# Substitutions in a nanobody against a plant dynein light chain

The target was a dynein light chain from Mesangiospermae.

Target sequence: MLEGKAVVGETDMLEAMQRHALRLAGEALDLFDVTQSTDVAHFIKKEFDRSYGGGWQCIVGTDFGSFVTHQCGCFIYFGIGSLAILLFRGNTKS

Starting nanobody, numbered sequentially along the chain: DVQLVESGGGLVQPGGSLRLSCAASGDIFSVALYGWYRQAPGKQRELVATIFSDGGTDYADSVKGRFTISRDNAKNTVYLQMNSLRPEDTAVYYCNAVTIDDDGRPYEYWGQGTLVTVSS

The two are predicted to dock like this:
Amino acid sequence: MLEGKAVVGETDMLEAMQRHALRLAGEALDLFDVTQSTDVAHFIKKEFDRSYGGGWQCIVGTDFGSFVTHQCGCFIYFGIGSLAILLFRGNTKS
Amino acid sequence: DVQLVESGGGLVQPGGSLRLSCAASGDIFSVALYGWYRQAPGKQRELVATIFSDGGTDYADSVKGRFTISRDNAKNTVYLQMNSLRPEDTAVYYCNAVTIDDDGRPYEYWGQGTLVTVSS
């Protein structure tokens, strides 16, 4: 339902992973109101942790700037409805 | 490295059924998702179905209610049950997988395809 209103901004993810992120955002908005941005972020992050391994971070809002360090293939910034969503996995220090 | 091999394609009459299989082999740490795509003659390849590691599924509108994707993680195999087949389902069907290595890096692999022909 909301998948058709999503716009991918900047990403280095595989297309299948991009579609997964967009699908999860749409599902989150079926469960939560747009004002419940933390619940949306938590929903998306948890499912990405389950699917792709831990360490994913998700930020949801309407007006924010960001700059992050991320693993190759593990970054997407996209919009859905009135929300902007940043989803990435940071580098692990070792 | 990982290889995907599809099987189960063939000729079937309209209204018939086929079950496609795709076995993944090689150095597999984990498979995050499988997908089935198809490409009809003269058309672009299109997504048909996806199955995620948690068992969640997604389908193209054109196949909802007729096709079912499933996976057997013990065999590293994904299936596509295709029912109520129509001539417009005629295509080469490709298996796709996104794997995650032990460092968490994603990789994408494609099979070589299996032909499905739906014709009287």

Every structure and binding outcome here was computed, and none was measured.

## The CDR loops against the target's helices and L14

The Y107->R variant's predicted binding paralleled that of the template, the best design so far and at this point the starting nanobody. Tyrosine and arginine at this CDR3 position both only grazed target L14, which suggests that little depended on the side chain. Binder T57 and D58 lost their contacts with target R23 at no apparent cost. Y107 stayed.

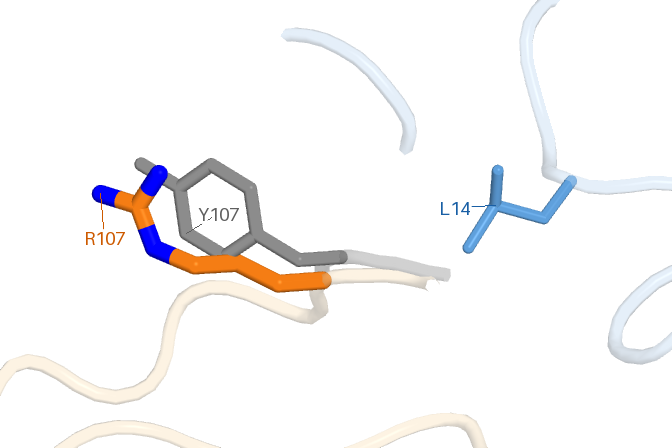
Binder Y107->R beside target L14, with the old side chain gray, the new one orange and target residues blue, as in all the close-ups. The close-ups each come from a single predicted structure, whose polar contacts are dashed; only those that persist from model to model count as bonds in the text.

With L33->H in CDR1, the modelled complex seemed more loosely bound. Leucine had rested against target A16, whereas histidine packed against target Y52 and hydrogen-bonded to it. Among other changes, binder D58 gained a salt bridge to target R19, while binder Y37 lost its hydrogen bond to that arginine. A polar ring may have been a poor trade for an aliphatic side chain, since a new hydrogen bond has to repay the cost of shedding water. Leucine was kept.

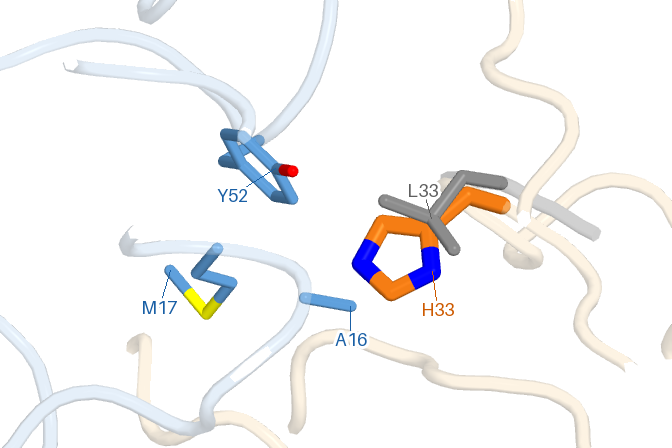
Binder L33->H with target A16, M17 and Y52.

S53->L in CDR2 was flagged as probably indistinguishable from the template in predicted binding. Serine had only brushed target R50 and S51, and leucine did no more. The added hydrophobic surface apparently found nothing to bury itself against, and the template was unchanged.

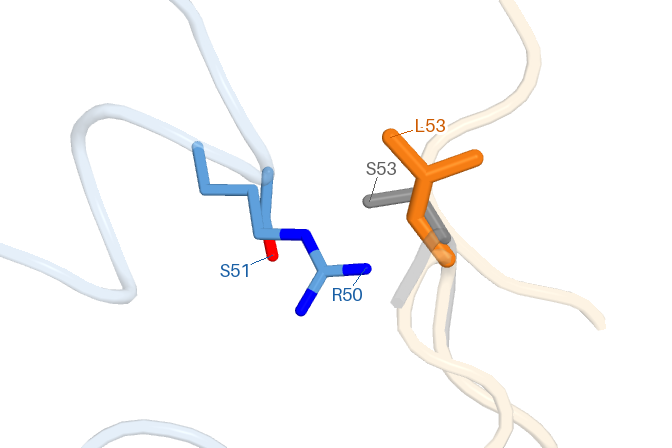
Binder S53->L near target R50 and S51.

The next change, D58->F in CDR2, left the binder's predicted hold neither tighter nor looser. Aspartate had leaned on target R23, while phenylalanine lay against target R19. Binder Y37 and L47 lost their contacts with that arginine, but binder L47 reached target E15 and binder L33 reached target Y52. Gains and losses may have cancelled, and D58 remained.

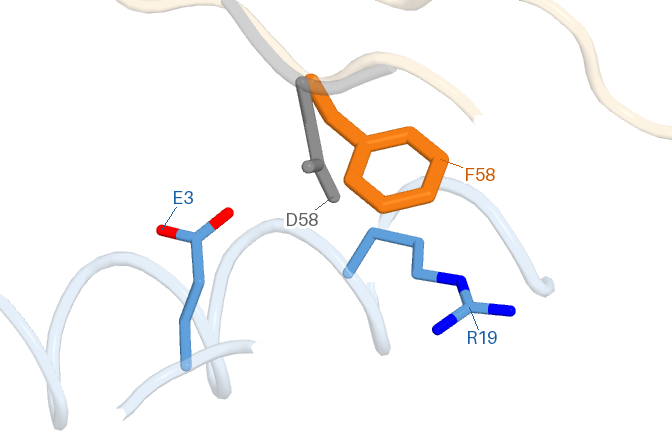
Binder D58->F with target E3 and R19, the old binder laid onto the new pose.

All told, the P106->S variant was predicted to bind no differently. This CDR3 proline had packed against target M17, whereas serine only skimmed target M17 and Y52, and binder D58 came away from target R23. The proline's packing therefore looked dispensable, although with nothing gained it stayed in the template.

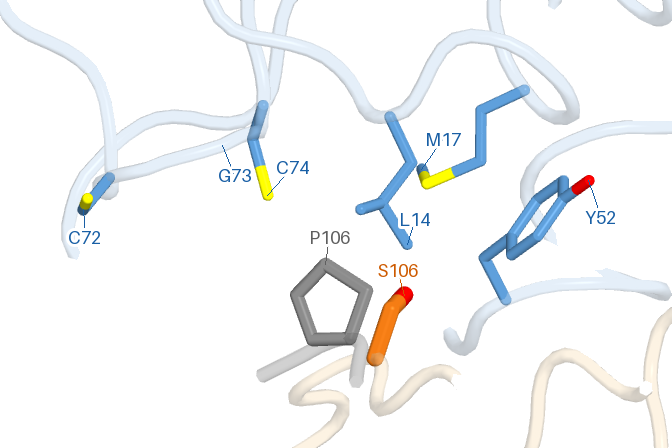
Binder P106->S among target L14, M17, Y52, C72, G73 and C74.

Following D58->Y, predicted binding was sharply reduced. Aspartate had sat against target R23, but the variant could not be placed reliably on the target, so there were no new contacts to interpret. Phenylalanine had been tolerated, so neither ring size nor loss of charge was a sufficient explanation. That pointed to tyrosine's hydroxyl, by an unknown mechanism. The substitution was dropped.

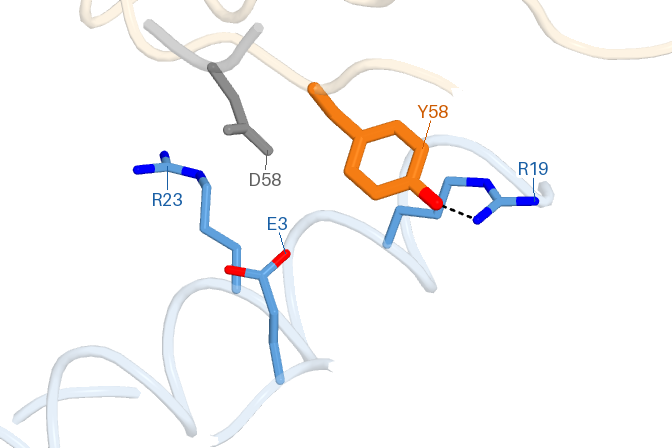
Binder D58->Y with target E3, R19 and R23.

## CDR1 and the surface around target Y52

The A32->Y variant's predicted binding fell far short of the template's. Alanine had tucked against target Y52. Tyrosine touched both target S51 and Y52, but the nanobody shifted its pose. Binder I100 came off target Y52, and the hydrogen bonds from binder Y37 and T57 to target R19 and R23 disappeared. New contacts, including a backbone hydrogen bond between binder D103 and target Q71, did not compensate. The ring was probably too large for the space, and it was not retained.

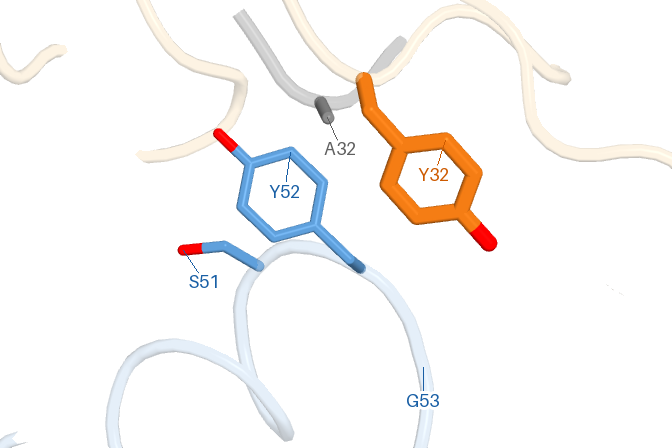
Binder A32->Y beside target S51, Y52 and G53.

With F29->S, the complex seemed more tightly bound in the prediction, and this variant became the template. Neither residue made a lasting contact with the target. Elsewhere, binder L33 gained packing against target Y52, as did framework residue L47 against target E15 and A16. Binder F52 and D58 stopped packing against target R23, and binder Y37 lost its hydrogen bond to target R19. Removing the ring may have let CDR1 settle differently, but the contacts gave no direct explanation.

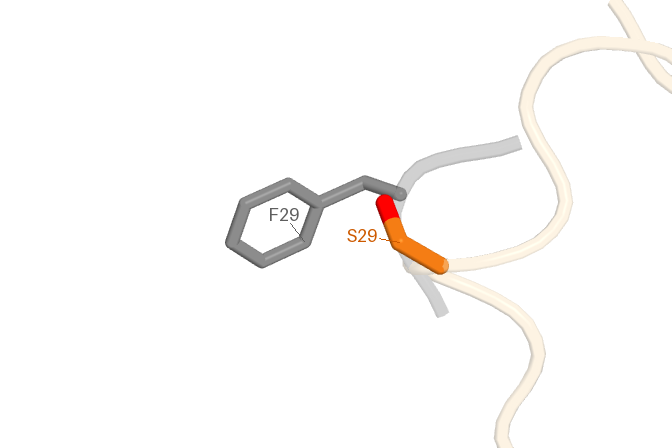
Binder F29->S, the old binder laid onto the new pose, with no target residue close enough to draw.

L33->V came out as probably indistinguishable from this new template in predicted binding. Leucine had spanned target A16 and Y52, and the shorter valine reached only Y52. Meanwhile binder F52 returned to target R23, and binder S53 formed a hydrogen bond with target S51. Unlike histidine, a smaller aliphatic residue seemed adequate here, perhaps helped by those gains. The template kept leucine.

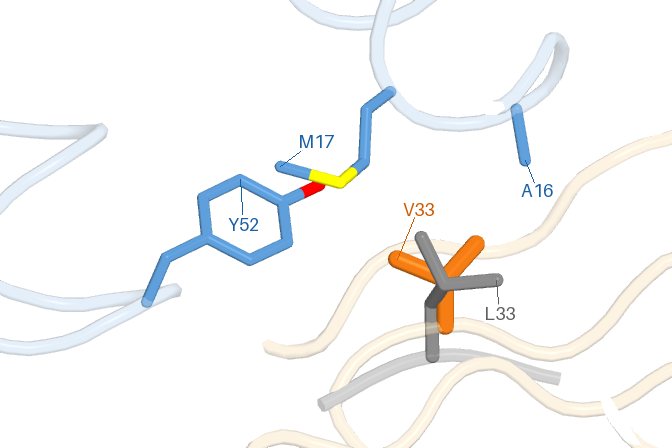
Binder L33->V with target A16, M17 and Y52.

The change A32->V tightened the binder's predicted hold and joined F29->S in the template. Valine lay against target Y52, as alanine had. Binder R105 gained packing against target Q71, while some other contacts lapsed, including the backbone hydrogen bond between binder T57 and target R23. Set beside the tyrosine result on the earlier template, this suggested a small hydrophobic space, with room for two extra methyl groups but not for an aromatic ring.

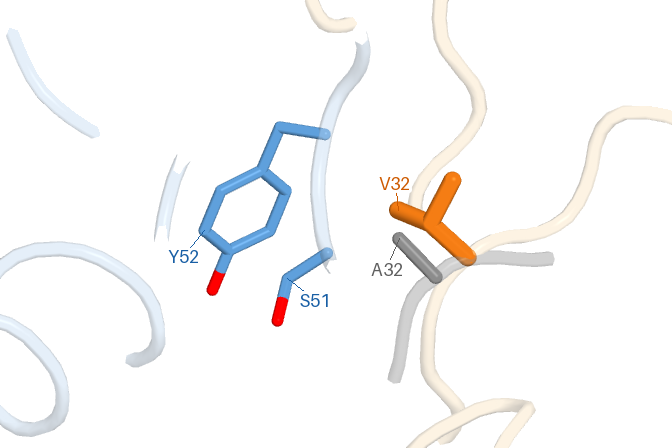
Binder A32->V beside target S51 and Y52.

Overall, the L33->S variant was predicted to bind much more weakly and was discarded. Where leucine had bridged target A16 and Y52, serine held no persistent contact, and binder R105 also slipped off target Q71. Valine had given up target A16 without a penalty, so the likelier problem was the loss of nonpolar packing against target Y52.

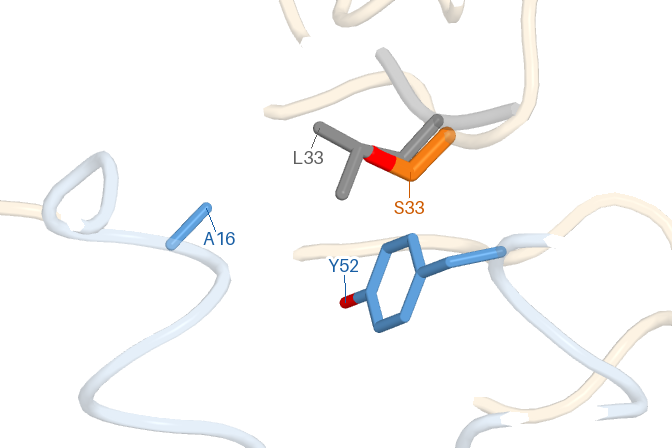
Binder L33->S with target A16 and Y52.

## CDR2 opposite target R19 and R23

After D58->G, computed binding dropped steeply. In the current template, the aspartate formed salt bridges with target R19 and R23, while the glycine variant gave no trustworthy pose. Losing those bridges was a plausible cause, but uncharged phenylalanine had been tolerated in the starting design. The position may have needed a side chain able to lie along the arginines, or glycine may have made the backbone too flexible. D58 stayed.

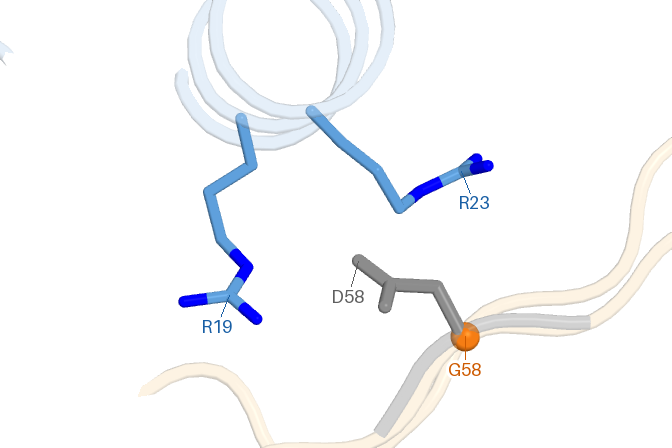
Binder D58->G with target R19 and R23, the variant laid onto the earlier design's pose.

## CDR3 across the target's loops and Y52

The R105->V variant's predicted binding matched the template's. Arginine had packed against target Q71 and C72, and valine kept only the contact with Q71. The arginine had made no salt bridge, which fit the idea that its charge and full length contributed little. The template did not change.

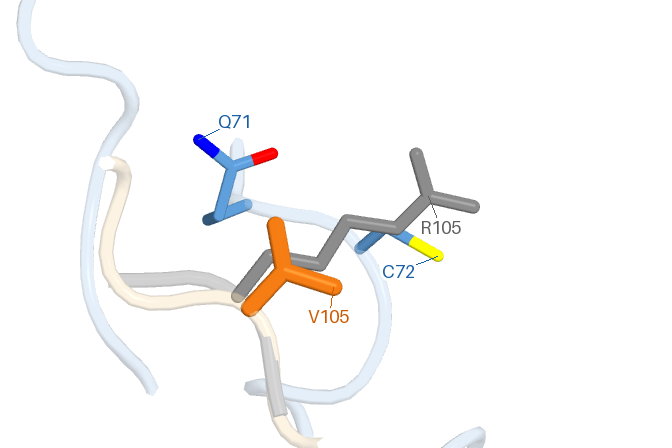
Binder R105->V beside target Q71 and C72.

With E108->D, the modelled complex seemed just as tightly bound. Both acids rested against target L14, so shortening the side chain by a methylene preserved the contact. Binder D61 came close to the like-charged target E3, without an evident net penalty. Glutamate was retained.

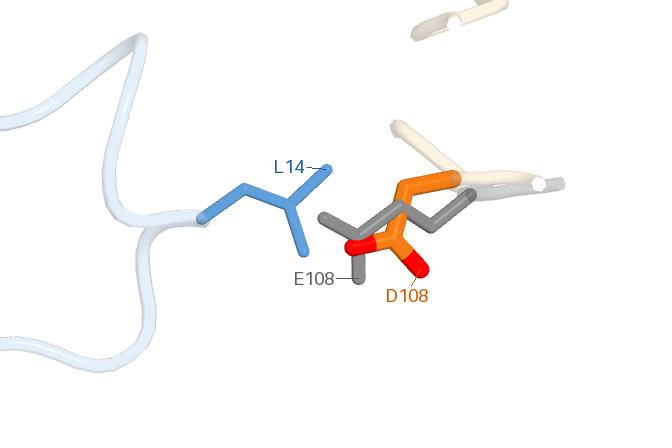
Binder E108->D beside target L14.

G104->Y was flagged in the prediction as probably much looser than the template. Glycine had made a backbone hydrogen bond with target R89. Tyrosine kept that bond and added packing against the same arginine, but neighbouring binder R105 lost its contacts with target Q71 and C72. Glycine allows backbone angles that other residues adopt poorly, so strain or crowding in the loop may have outweighed the new contact. Glycine stayed.

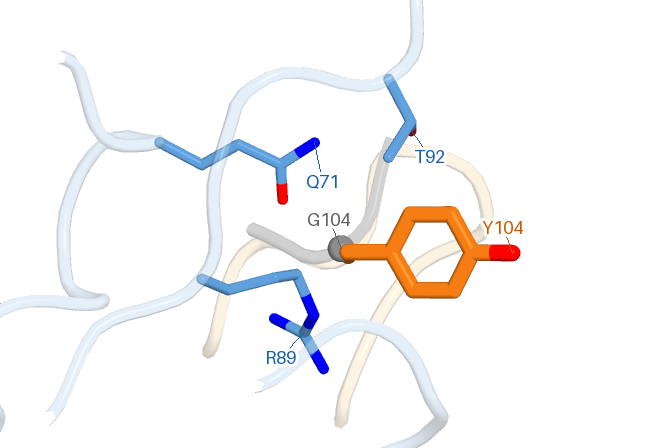
Binder G104->Y with target Q71, R89 and T92.

The change I100->T made the binder's predicted hold far looser and was not carried forward. Isoleucine had pressed against target Y52, which threonine scarcely reached. Binder Y59 also lost a backbone hydrogen bond to target R19, and binder R105 lost its packing against target Q71. Threonine keeps isoleucine's branched shape but is shorter and polar, so this again suggested that target Y52 needed hydrophobic cover.

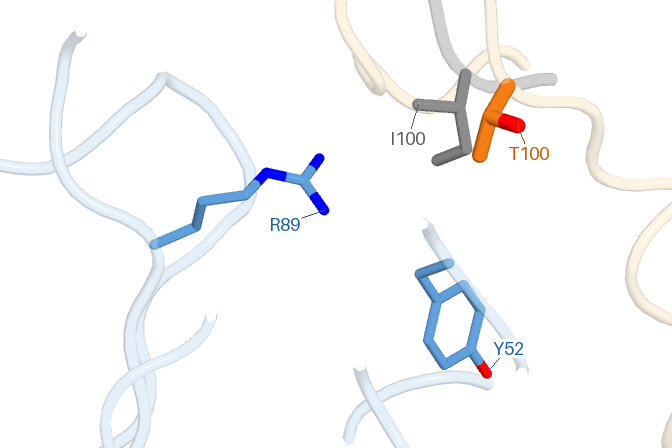
Binder I100->T with target Y52 and R89.

On balance, the R105->I variant was expected to bind no differently from the template. Like valine, isoleucine kept arginine's contact with target Q71 and gave up the one with target C72. Binder P106 gained packing against target C74, to no clear benefit. The agreement between the two variants suggested a permissive position, and R105 remained.

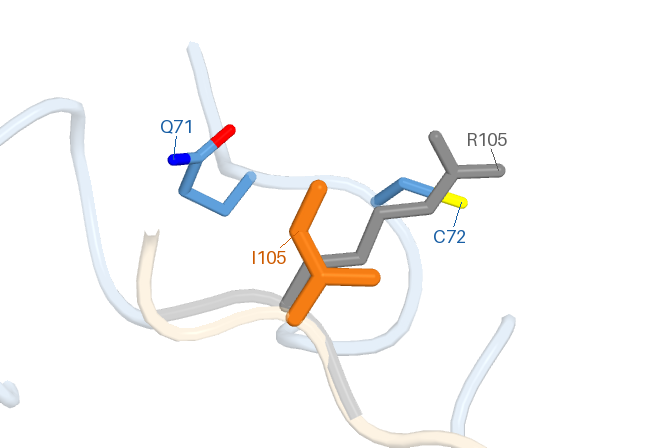
Binder R105->I beside target Q71 and C72.

## CDR1 and CDR2 along the helix from target A16 to R23

Following L33->G, predicted binding was greatly reduced, so leucine stayed. Glycine replaced none of leucine's packing against target A16 and Y52, and binder L47 also drew away from target A16. Extra flexibility could have contributed, but serine had fared similarly, making the missing hydrophobic side chain the simpler explanation.

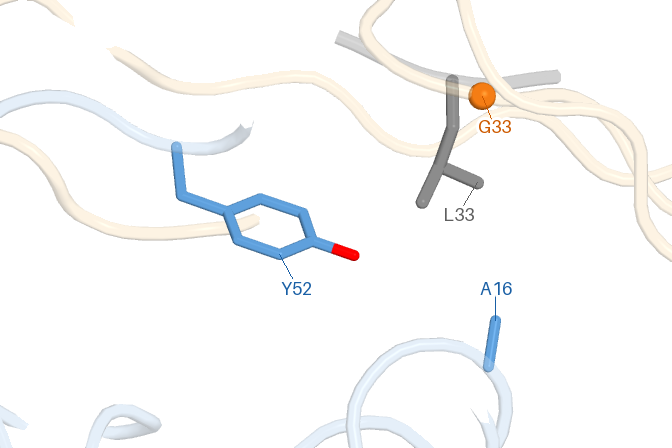
Binder L33->G with target A16 and Y52.

The G56->D variant outperformed the template in predicted binding and replaced it. Glycine at this CDR2 position had no stable contact with the target, whereas aspartate formed a salt bridge with target R23. No other contact was gained or lost, so the charge pairing was the likely cause. An idle position had apparently picked up a nearby arginine without disturbing its neighbours.

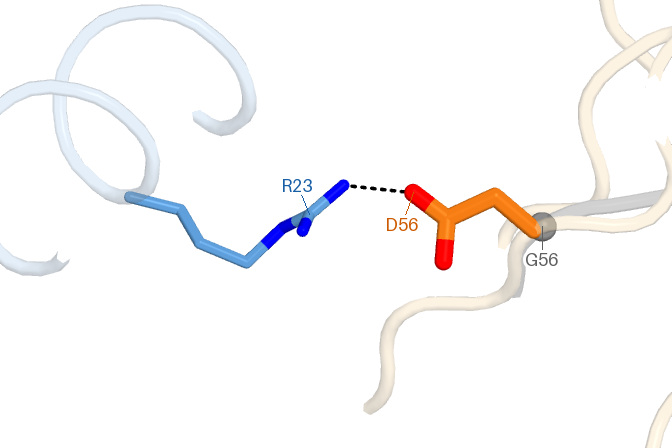
Binder G56->D beside target R23.

## The whole interface

The best design combined F29->S/A32->V/G56->D. It was predicted to bind far better than the starting nanobody, and its interface was modelled with confidence.

Final sequence: DVQLVESGGGLVQPGGSLRLSCAASGDISSVVLYGWYRQAPGKQRELVATIFSDGDTDYADSVKGRFTISRDNAKNTVYLQMNSLRPEDTAVYYCNAVTIDDDGRPYEYWGQGTLVTVSS

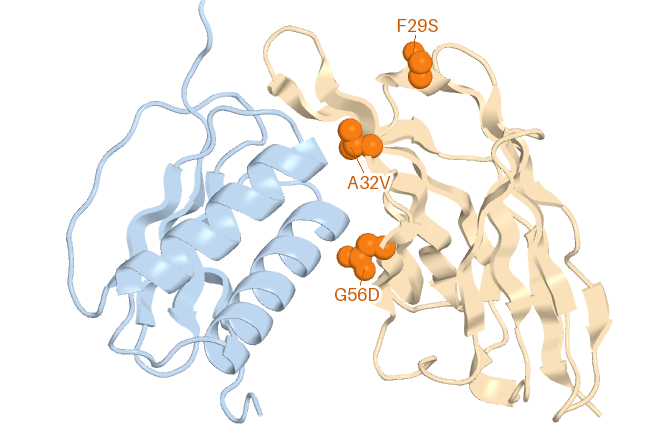
The final complex, with the target pale blue, the binder pale orange and the side chains that differ from the start as orange spheres.

Above all, the predictions favored aliphatic side chains of the right size around target Y52, supplied by binder positions 32, 33 and 100. Valine did best among the residues tried at 32, leucine or valine served at 33, and isoleucine was much preferred to threonine at 100. Nearby, serine was favored over phenylalanine at binder position 29, apparently for indirect reasons.

They also favored acidic CDR2 residues opposite the target's arginines. In the final model, binder D56 and D58 paired with target R23, and binder D54 with target R50, although position 54 was never varied. In CDR3, glycine was preferred at binder position 104, with its backbone bonded to target R89. Binder L47, F52 and V98 added packing against target A16 and R19, H20, and L14 respectively, but their importance went untested. Binder positions 53 and 105 to 108 accepted the substitutions tried without gaining from them.

By these predictions, the things to avoid in the binder were polar residues or glycine at 33, a shorter polar residue at 100, glycine at 58, and tyrosine at 32, 58 or 104. At 32 and 104, tyrosine added a contact of its own while other residues lost theirs, so the predictions favored additions that left the surrounding packing largely intact.